The target is a lipoate–protein ligase from Thermoprotei, or possibly one domain of that enzyme. The site engaged by the binder, a nanobody, consists mostly of loops, with contributions from strand and helix residues.

Target sequence: MLRKFVFKAKKGLIRVKVDANGTIHEIQITGDFFIYPEEALPLLEKKLIGTPYEKEEVKRAISSFVRENNVQMPFVTEEDFVRAIMGES

Starting nanobody: EVQLVESGGGLVQPGGSLTLSCAASGFLVSSAAMAWYRQAPGKKRELVAFISREDETGYMDSVKGRFTISRDNAKNSVYLQMNSLRAEDTAVYYCAANLTRKRRNSWGQGTLVTVSS

Co-folded model of the target and the binder:
Amino acid sequence: MLRKFVFKAKKGLIRVKVDANGTIHEIQITGDFFIYPEEALPLLEKKLIGTPYEKEEVKRAISSFVRENNVQMPFVTEEDFVRAIMGES
Amino acid sequence: EVQLVESGGGLVQPGGSLTLSCAASGFLVSSAAMAWYRQAPGKKRELVAFISREDETGYMDSVKGRFTISRDNAKNSVYLQMNSLRAEDTAVYYCAANLTRKRRNSWGQGTLVTVSS
């Protein structure tokens, strides 16, 4: 099931296009944020493929990815991304 | 073609000021989130300041109150006003653009700022 969300974080928007049926099959994350190293975003998207489409599973995947890859995203939080992916306003 | 050209770098004494400019072509700065990054010798590139499409700004803690990012749509340019400069601000400064349709930032070539007495 294809879903499109726009989440309003404190410093900008996070846009998500996610196709999931029990698990995430495709995901694309864009928006008014800066993430470094720059290649971290497509790698995070790849990590999320196969993840159960449930808040705690998505949260766990993002947290481990950010920690393991020394990802810097100083004006958006891991929770902002979790909420954007899950479609929470 | 998207291009970003930084200028305004140079040698300045501690406590001094500089204004960096980033001239954009191939897109409107009003339609992108814009940022300044810097990279000191031997260090990772780090985000210094950003301005969203909605003019929301953010700064790294060490530059808050000293640096100001701004946008001039008429000149299609972004600026970084740097005041109260310190030796640790010495770095190559890069302008970056996040165009929503593109998956990667567009980057300038960089401009060197040296803060030394």

Numbering is sequential along each chain and follows no antibody scheme. All structures and effects on binding described here are computed, not measured.

In the starting complex, target Phe34 is surrounded by binder Ala33, Ala35, Tyr37, Leu47, Phe50, Asn98 and Asn105, while target Phe75 lies against binder Leu47 and Phe50. Polar contacts border this patch. CDR2 reaches target Lys11 and Asp32, and CDR3 reaches target Glu38, Glu45 and the backbone of Gly31 and Phe33. This design is the current lead until a mutant surpasses it.

The first mutant combines Phe50Trp, Arg53Ser and Ala96Leu, and is predicted to bind more weakly. In CDR2, Phe50 originally rests against target Lys11, Phe34 and Phe75, and Arg53 forms a salt bridge with target Asp32. Serine cannot keep that bridge, and larger residues at 50 and 96 may crowd target Phe34, but the mutant cannot be placed reliably enough to tell.

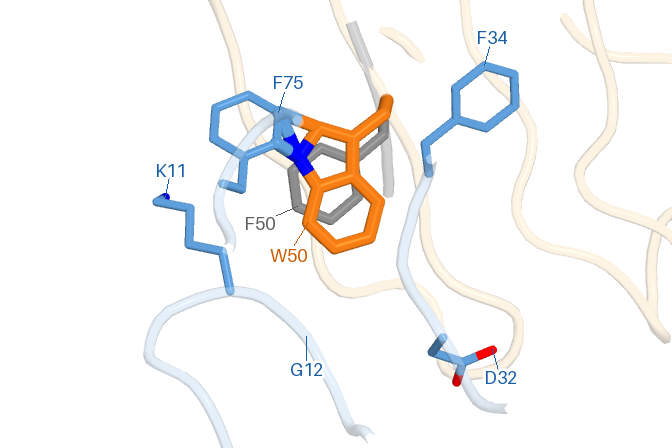
Phe50Trp near target Lys11, Asp32, Phe34 and Phe75, with the old side chain in gray, the new one in orange and target residues in blue. Here and below, any dashes link polar atoms that lie close in one sampled model; the description keeps to bonds found in a majority of the models.

Gly58Asp, in CDR2, leaves predicted binding about the same. Glycine only grazes target Phe75, whereas aspartate lies against both Phe75 and Lys11, and binder Phe50 gains contact with target Asp32. These additions bring no clear benefit, so the starting design is retained.

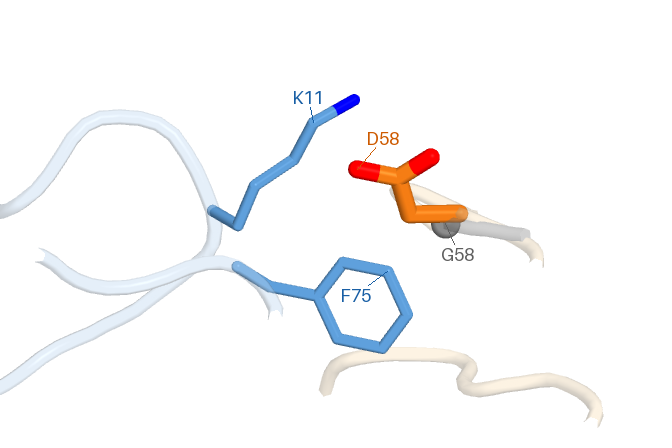
Gly58Asp beside target Lys11 and Phe75.

Together, Phe50Asp, Arg53Glu and Asn98Ser are predicted to impair binding. No dependable structure emerges, but the swaps would put a charge by the target's aromatic patch and an acid opposite target Asp32. They also shorten the CDR3 residue that hydrogen-bonds to the backbone of target Gly31 and Phe33. Any of these could contribute.

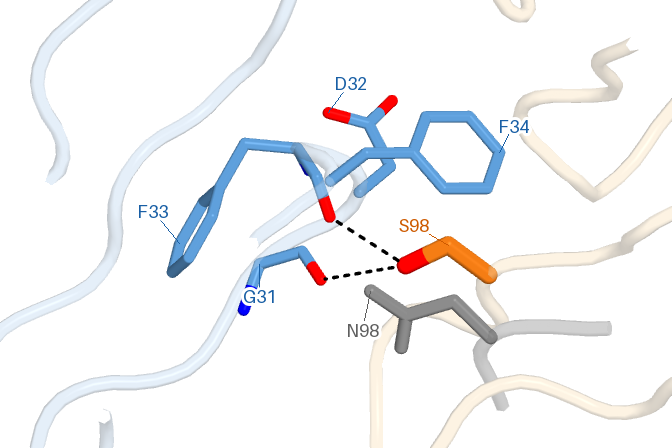
Asn98Ser with target Gly31, Asp32, Phe33 and Phe34.

Asn98Tyr alone is computed to be unfavorable. The asparagine amide can both donate and accept hydrogen bonds, which suits the target backbone at Gly31 and Phe33. A bulky phenol probably cannot reproduce that geometry, although the mutant's position on the target is uncertain.

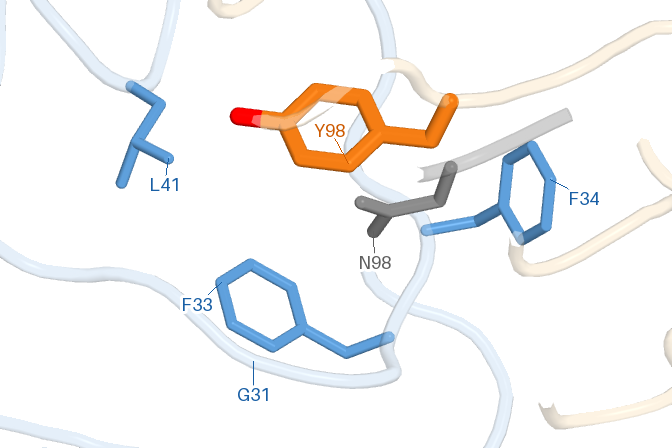
Asn98Tyr with target Gly31, Phe33, Phe34 and Leu41.

With Asn105Pro, in CDR3, the nanobody is predicted to bind about as well as before. Asparagine touches target Phe34 and Glu38 and hydrogen-bonds to the latter through its backbone. Proline, which has no backbone NH, loses that bond and only brushes both residues. The contacts do not explain why this costs so little, and the swap is not kept.

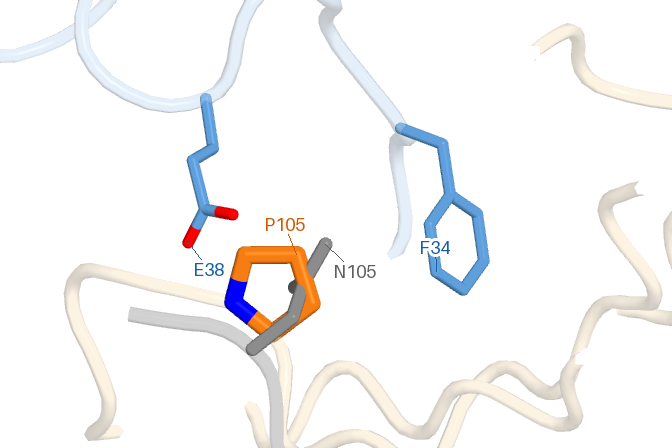
Asn105Pro beside target Phe34 and Glu38.

The mutant carrying Asp55Gly, Gly58Asp and Thr100Glu is predicted to bind more tightly. In CDR3, Thr100 hardly reaches the target, whereas glutamate forms a salt bridge with target Arg15, lies against Thr30 and Gly31, and hydrogen-bonds to the Gly31 backbone. Binder Asp58 again meets target Lys11 and Phe75, while position 55 makes no lasting contact in either form. Glu100 is a plausible contributor, but its effect is not isolated. All three swaps pass into the current lead.

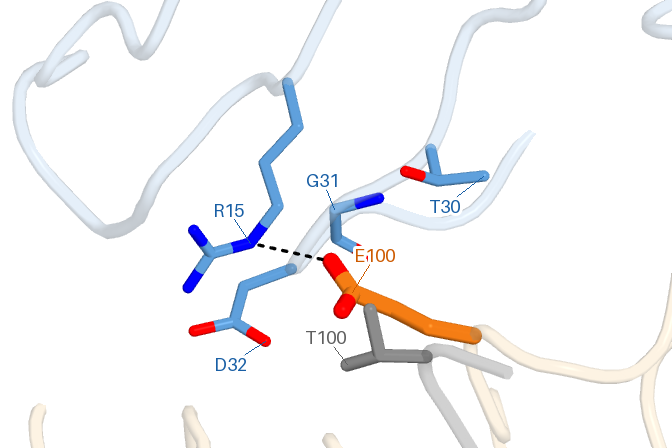
Thr100Glu with target Arg15, Thr30, Gly31 and Asp32.

Glu56Thr, Glu100Ser and Asn105Tyr together are computed to be roughly neutral. Ser100 offers target Arg15 a hydrogen bond in place of the salt bridge. Meanwhile, Thr56 settles against target Lys11, binder Asp58 forms a salt bridge with that lysine, and Tyr105 adds packing and a hydrogen bond at target Ile35. Gains and losses may cancel, and the current lead stands.

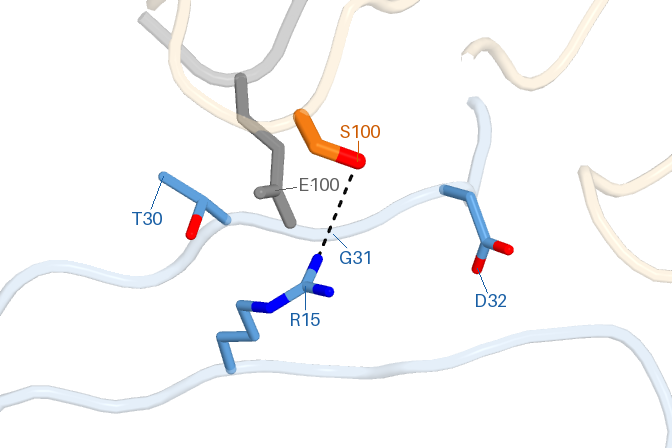
Glu100Ser with target Arg15, Thr30, Gly31 and Asp32.

Ala33Leu, in CDR1, is predicted to bind worse. Leucine keeps alanine's contacts with target Asp32 and Phe34 and extends to Phe33 and Phe75. However, binder Leu47 and Phe50 both lose contact with target Phe34, suggesting that the larger side chain disrupts its neighbours' packing.

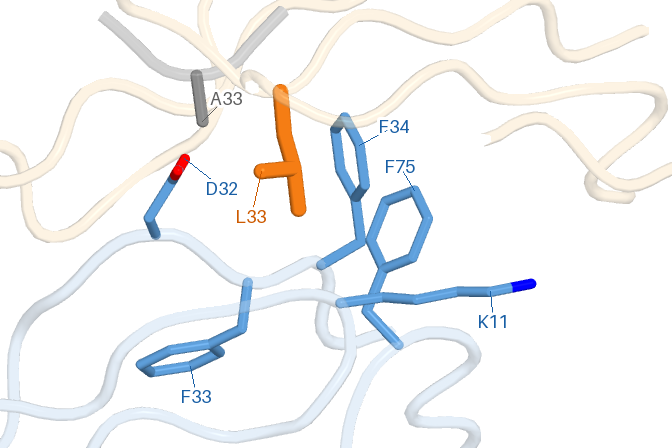
Ala33Leu among target Asp32, Phe33, Phe34 and Phe75.

Combining Phe50Asn, Glu56Arg and Arg103Lys is predicted to impair binding severely. Without a trustworthy model of the complex, only the old contacts offer clues. Asn50 removes a ring from the hydrophobic patch, and Arg56 brings positive charge near target Lys8, Lys10 and Lys11. Lys103 may not reproduce arginine's bonds to target Glu45 and the Ile29 backbone.

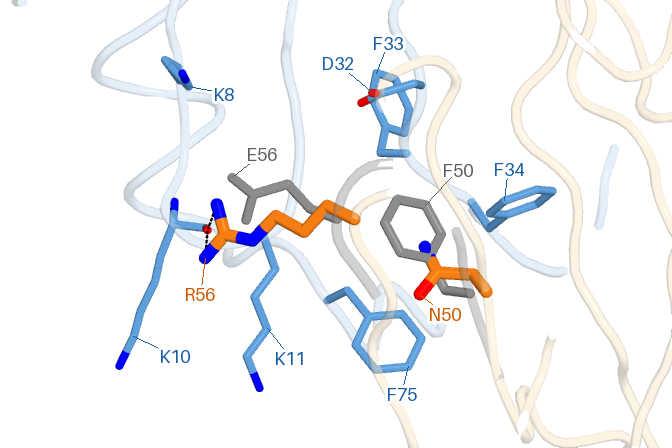
Phe50Asn and Glu56Arg near target Lys8, Lys10, Lys11, Phe34 and Phe75.

Phe50Ile makes little difference to predicted binding and is not carried forward. Isoleucine gives up target Lys11 and Asp32 but still touches target Phe34 and Phe75. Hydrophobic contact with those rings therefore seems more important than aromatic character at this position.

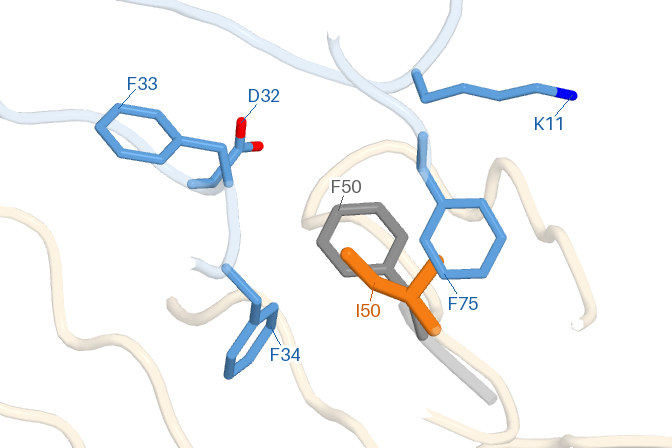
Phe50Ile with target Lys11, Asp32, Phe34 and Phe75.

Ala96Val, at the base of CDR3, is predicted to improve binding. Alanine scarcely reaches target Phe34, whereas valine packs against the ring, probably filling spare room beside it. Binder Asn105 also gains contacts with target Glu38, although Arg103 loses its hydrogen bond to target Ile29. Val96 joins the current lead.

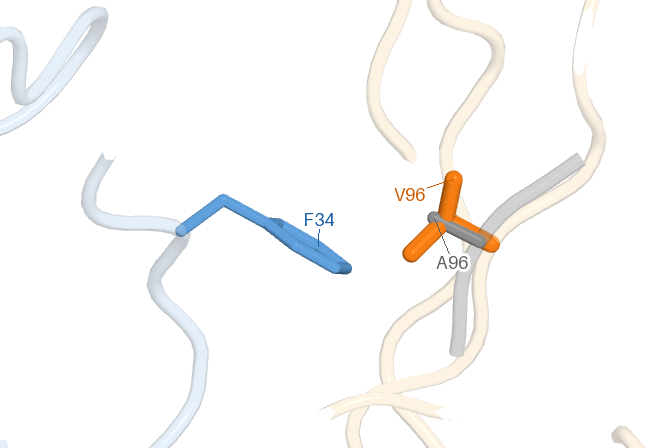
Ala96Val beside target Phe34.

The Asp58Leu mutant is predicted to bind much more weakly. Leucine retains contact with target Phe75 but loses Lys11. Binder Leu47, Phe50 and Ser52 also part from target Phe34, Lys11 and Asp32, respectively. Since glycine and aspartate performed alike earlier, the cause may be leucine's nonpolar bulk more than the missing charge.

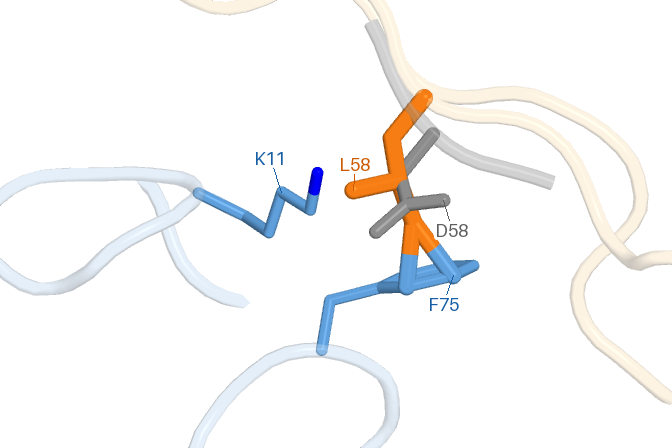
Asp58Leu beside target Lys11 and Phe75.

Ala35Ser, Arg53Lys and Tyr59Gln are jointly computed to be strongly unfavorable. Ser35 still touches target Phe34, and position 59 remains at the fringe of target Phe75. Lys53, however, loses the salt bridge to target Asp32 and sits near the positive target Arg15, while binder Glu54 and Glu100 lie close to the negative Asp32. Charge repulsion is a likely factor, though a hydroxyl beside target Phe34 could also be costly.

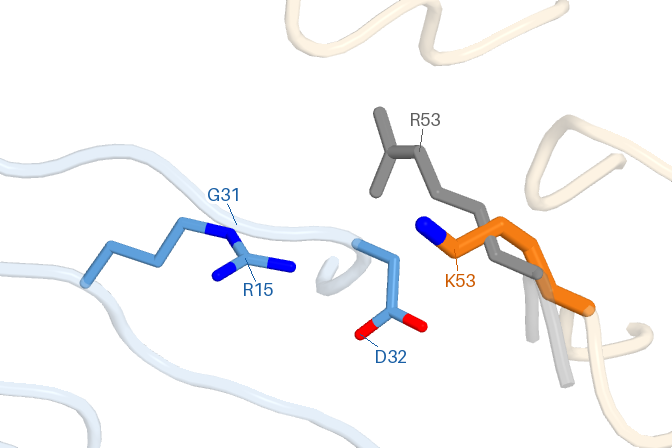
Arg53Lys with target Arg15, Gly31 and Asp32.

A mutant with Thr57Gln, Asn98Val and Glu100Arg is predicted to bind far worse. Its binding mode is unresolved, but valine cannot make asparagine's side-chain hydrogen bonds to the target backbone, and Arg100 would face target Arg15 with a like charge. Thr57 bonds to target Lys11 through its backbone, so its replacement may matter less.

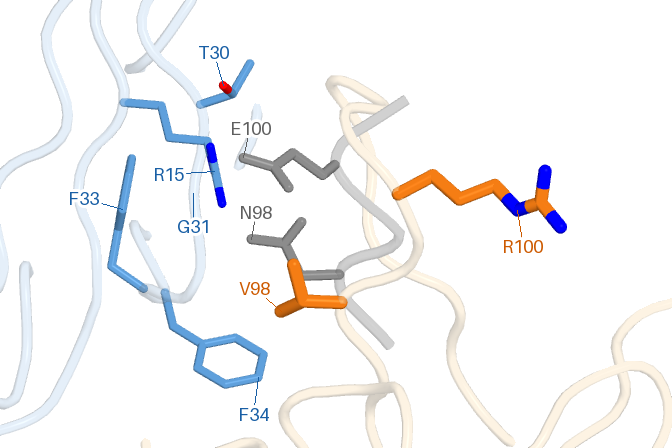
Asn98Val and Glu100Arg with target Arg15, Thr30, Gly31, Phe33 and Phe34.

Introducing Thr57Ile, Tyr59Ile and Asn105Asp is predicted to impair binding. Ile57 preserves the backbone bond to target Lys11, and Ile59 stays peripheral. Asp105 keeps contact with target Phe34 but loses Glu38. Because proline was tolerated here, repulsion between the acids is a more plausible explanation than a strict need for asparagine, although the isoleucines may share the responsibility.

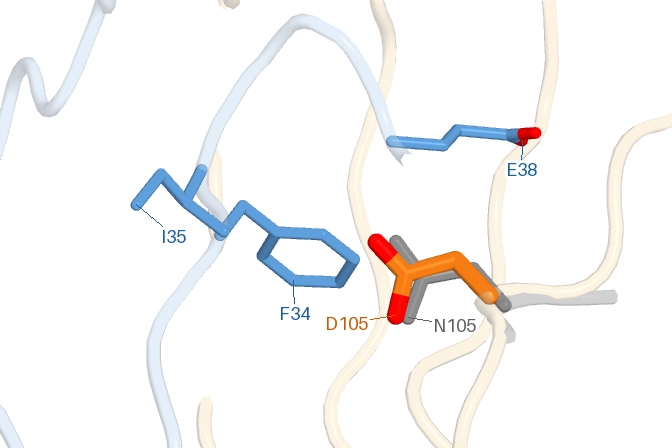
Asn105Asp with target Phe34, Ile35 and Glu38.

Predicted binding is essentially unchanged by Tyr59Thr. Either side chain only skims target Phe75, consistent with a minor role for this CDR2 position. The current lead keeps its tyrosine.

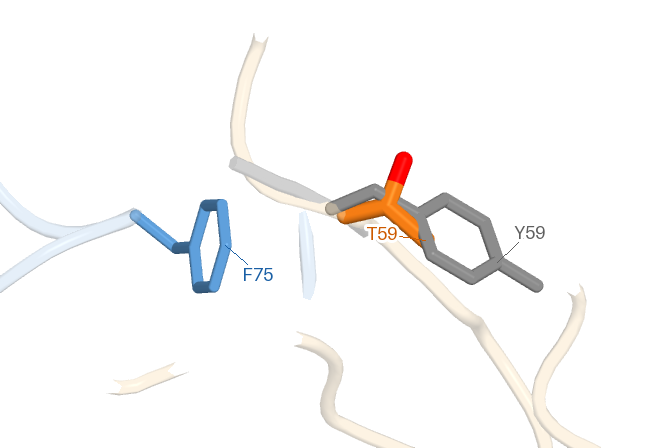
Tyr59Thr near target Phe75.

The combination of Ala33Arg, Ser52Lys and Asn105His is computed to be highly unfavorable. In the current lead, Ala33 and Ser52 sit against target Asp32, and Asn105 bonds to target Glu38. Long basic side chains might complement the aspartate in charge yet fail to fit beside it. No reliable structure is available to check this.

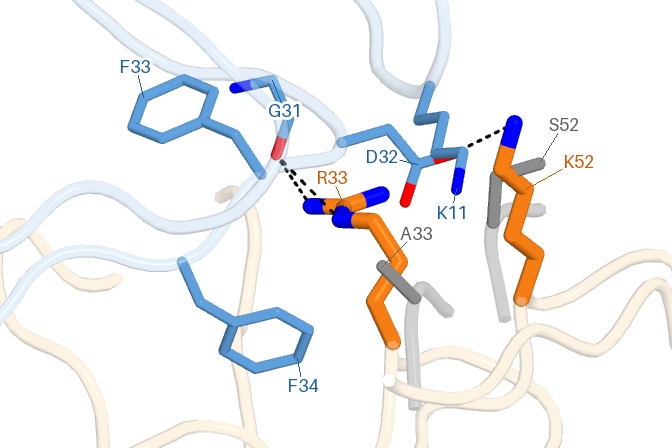
Ala33Arg and Ser52Lys near target Lys11, Asp32 and Phe34.

With Ser52Thr, in CDR2, the nanobody is predicted to bind much more tightly. Threonine keeps serine's contact with target Asp32 and adds Lys11 and Gly12, while binder Glu56 gains a hydrogen bond to the target Gly12 backbone. The extra methyl group appears to improve the fit against this loop. The gain comes even though binder Glu100 loses its salt bridge to target Arg15 and its bond to Gly31. This mutant becomes the current lead.

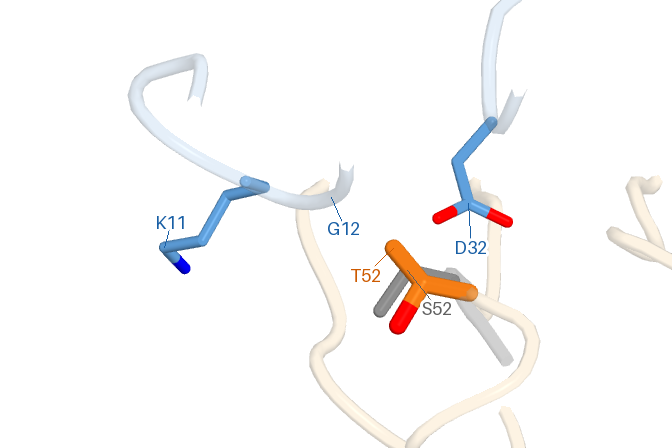
Ser52Thr with target Lys11, Gly12 and Asp32.

Ala33Val is predicted to impair binding greatly. Valine touches target Asp32 and Phe34 just as alanine does, but binder Thr52 loses its contacts with target Lys11, Gly12 and Asp32, and binder Glu54 comes close to that aspartate. As with leucine, extra bulk at position 33 seems to displace neighbouring residues, so alanine stays.

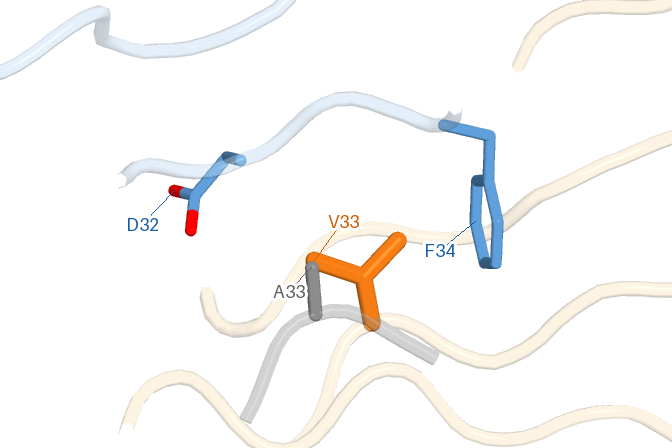
Ala33Val beside target Asp32 and Phe34.

The best design overall carries Ser52Thr, Asp55Gly, Gly58Asp, Ala96Val and Thr100Glu. It is predicted to bind much more tightly than the starting nanobody, and its interface is modelled with confidence.

Final nanobody: EVQLVESGGGLVQPGGSLTLSCAASGFLVSSAAMAWYRQAPGKKRELVAFITREGETDYMDSVKGRFTISRDNAKNSVYLQMNSLRAEDTAVYYCVANLERKRRNSWGQGTLVTVSS

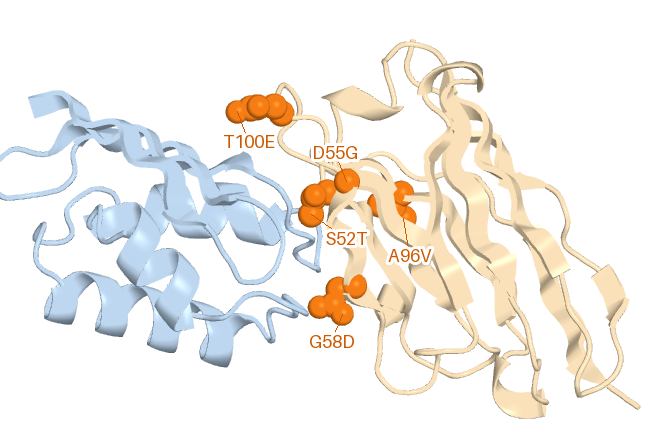
The whole final complex, with the target in pale blue, the binder in pale orange and side chains that differ from the start as orange spheres.

Against this target, the predictions favor a closely fitted hydrophobic pocket for target Phe34, built from binder Ala33, Ala35, Tyr37, Leu47, Phe50 and Val96. Size requirements differ around it: valine improves on alanine at 96, position 33 is best left as alanine, and position 50 accepts phenylalanine or isoleucine. Beside the pocket, threonine at 52 is strongly preferred to serine for meeting target Lys11, Gly12 and Asp32.

At the polar rim, the predictions favor keeping binder Asn98 against the target backbone and, on the less direct evidence of combined swaps, Arg53 opposite target Asp32. The best design also has acidic residues at 56 and 58 near the target's lysines, and Arg103 paired with target Glu45. Binder positions 59, 100 and 105 allow more variety. The changes to avoid are added bulk at 33, leucine at 58 and replacement of Asn98, and probably also polar residues at 50 and like charges facing target Arg15, Asp32 or Glu38.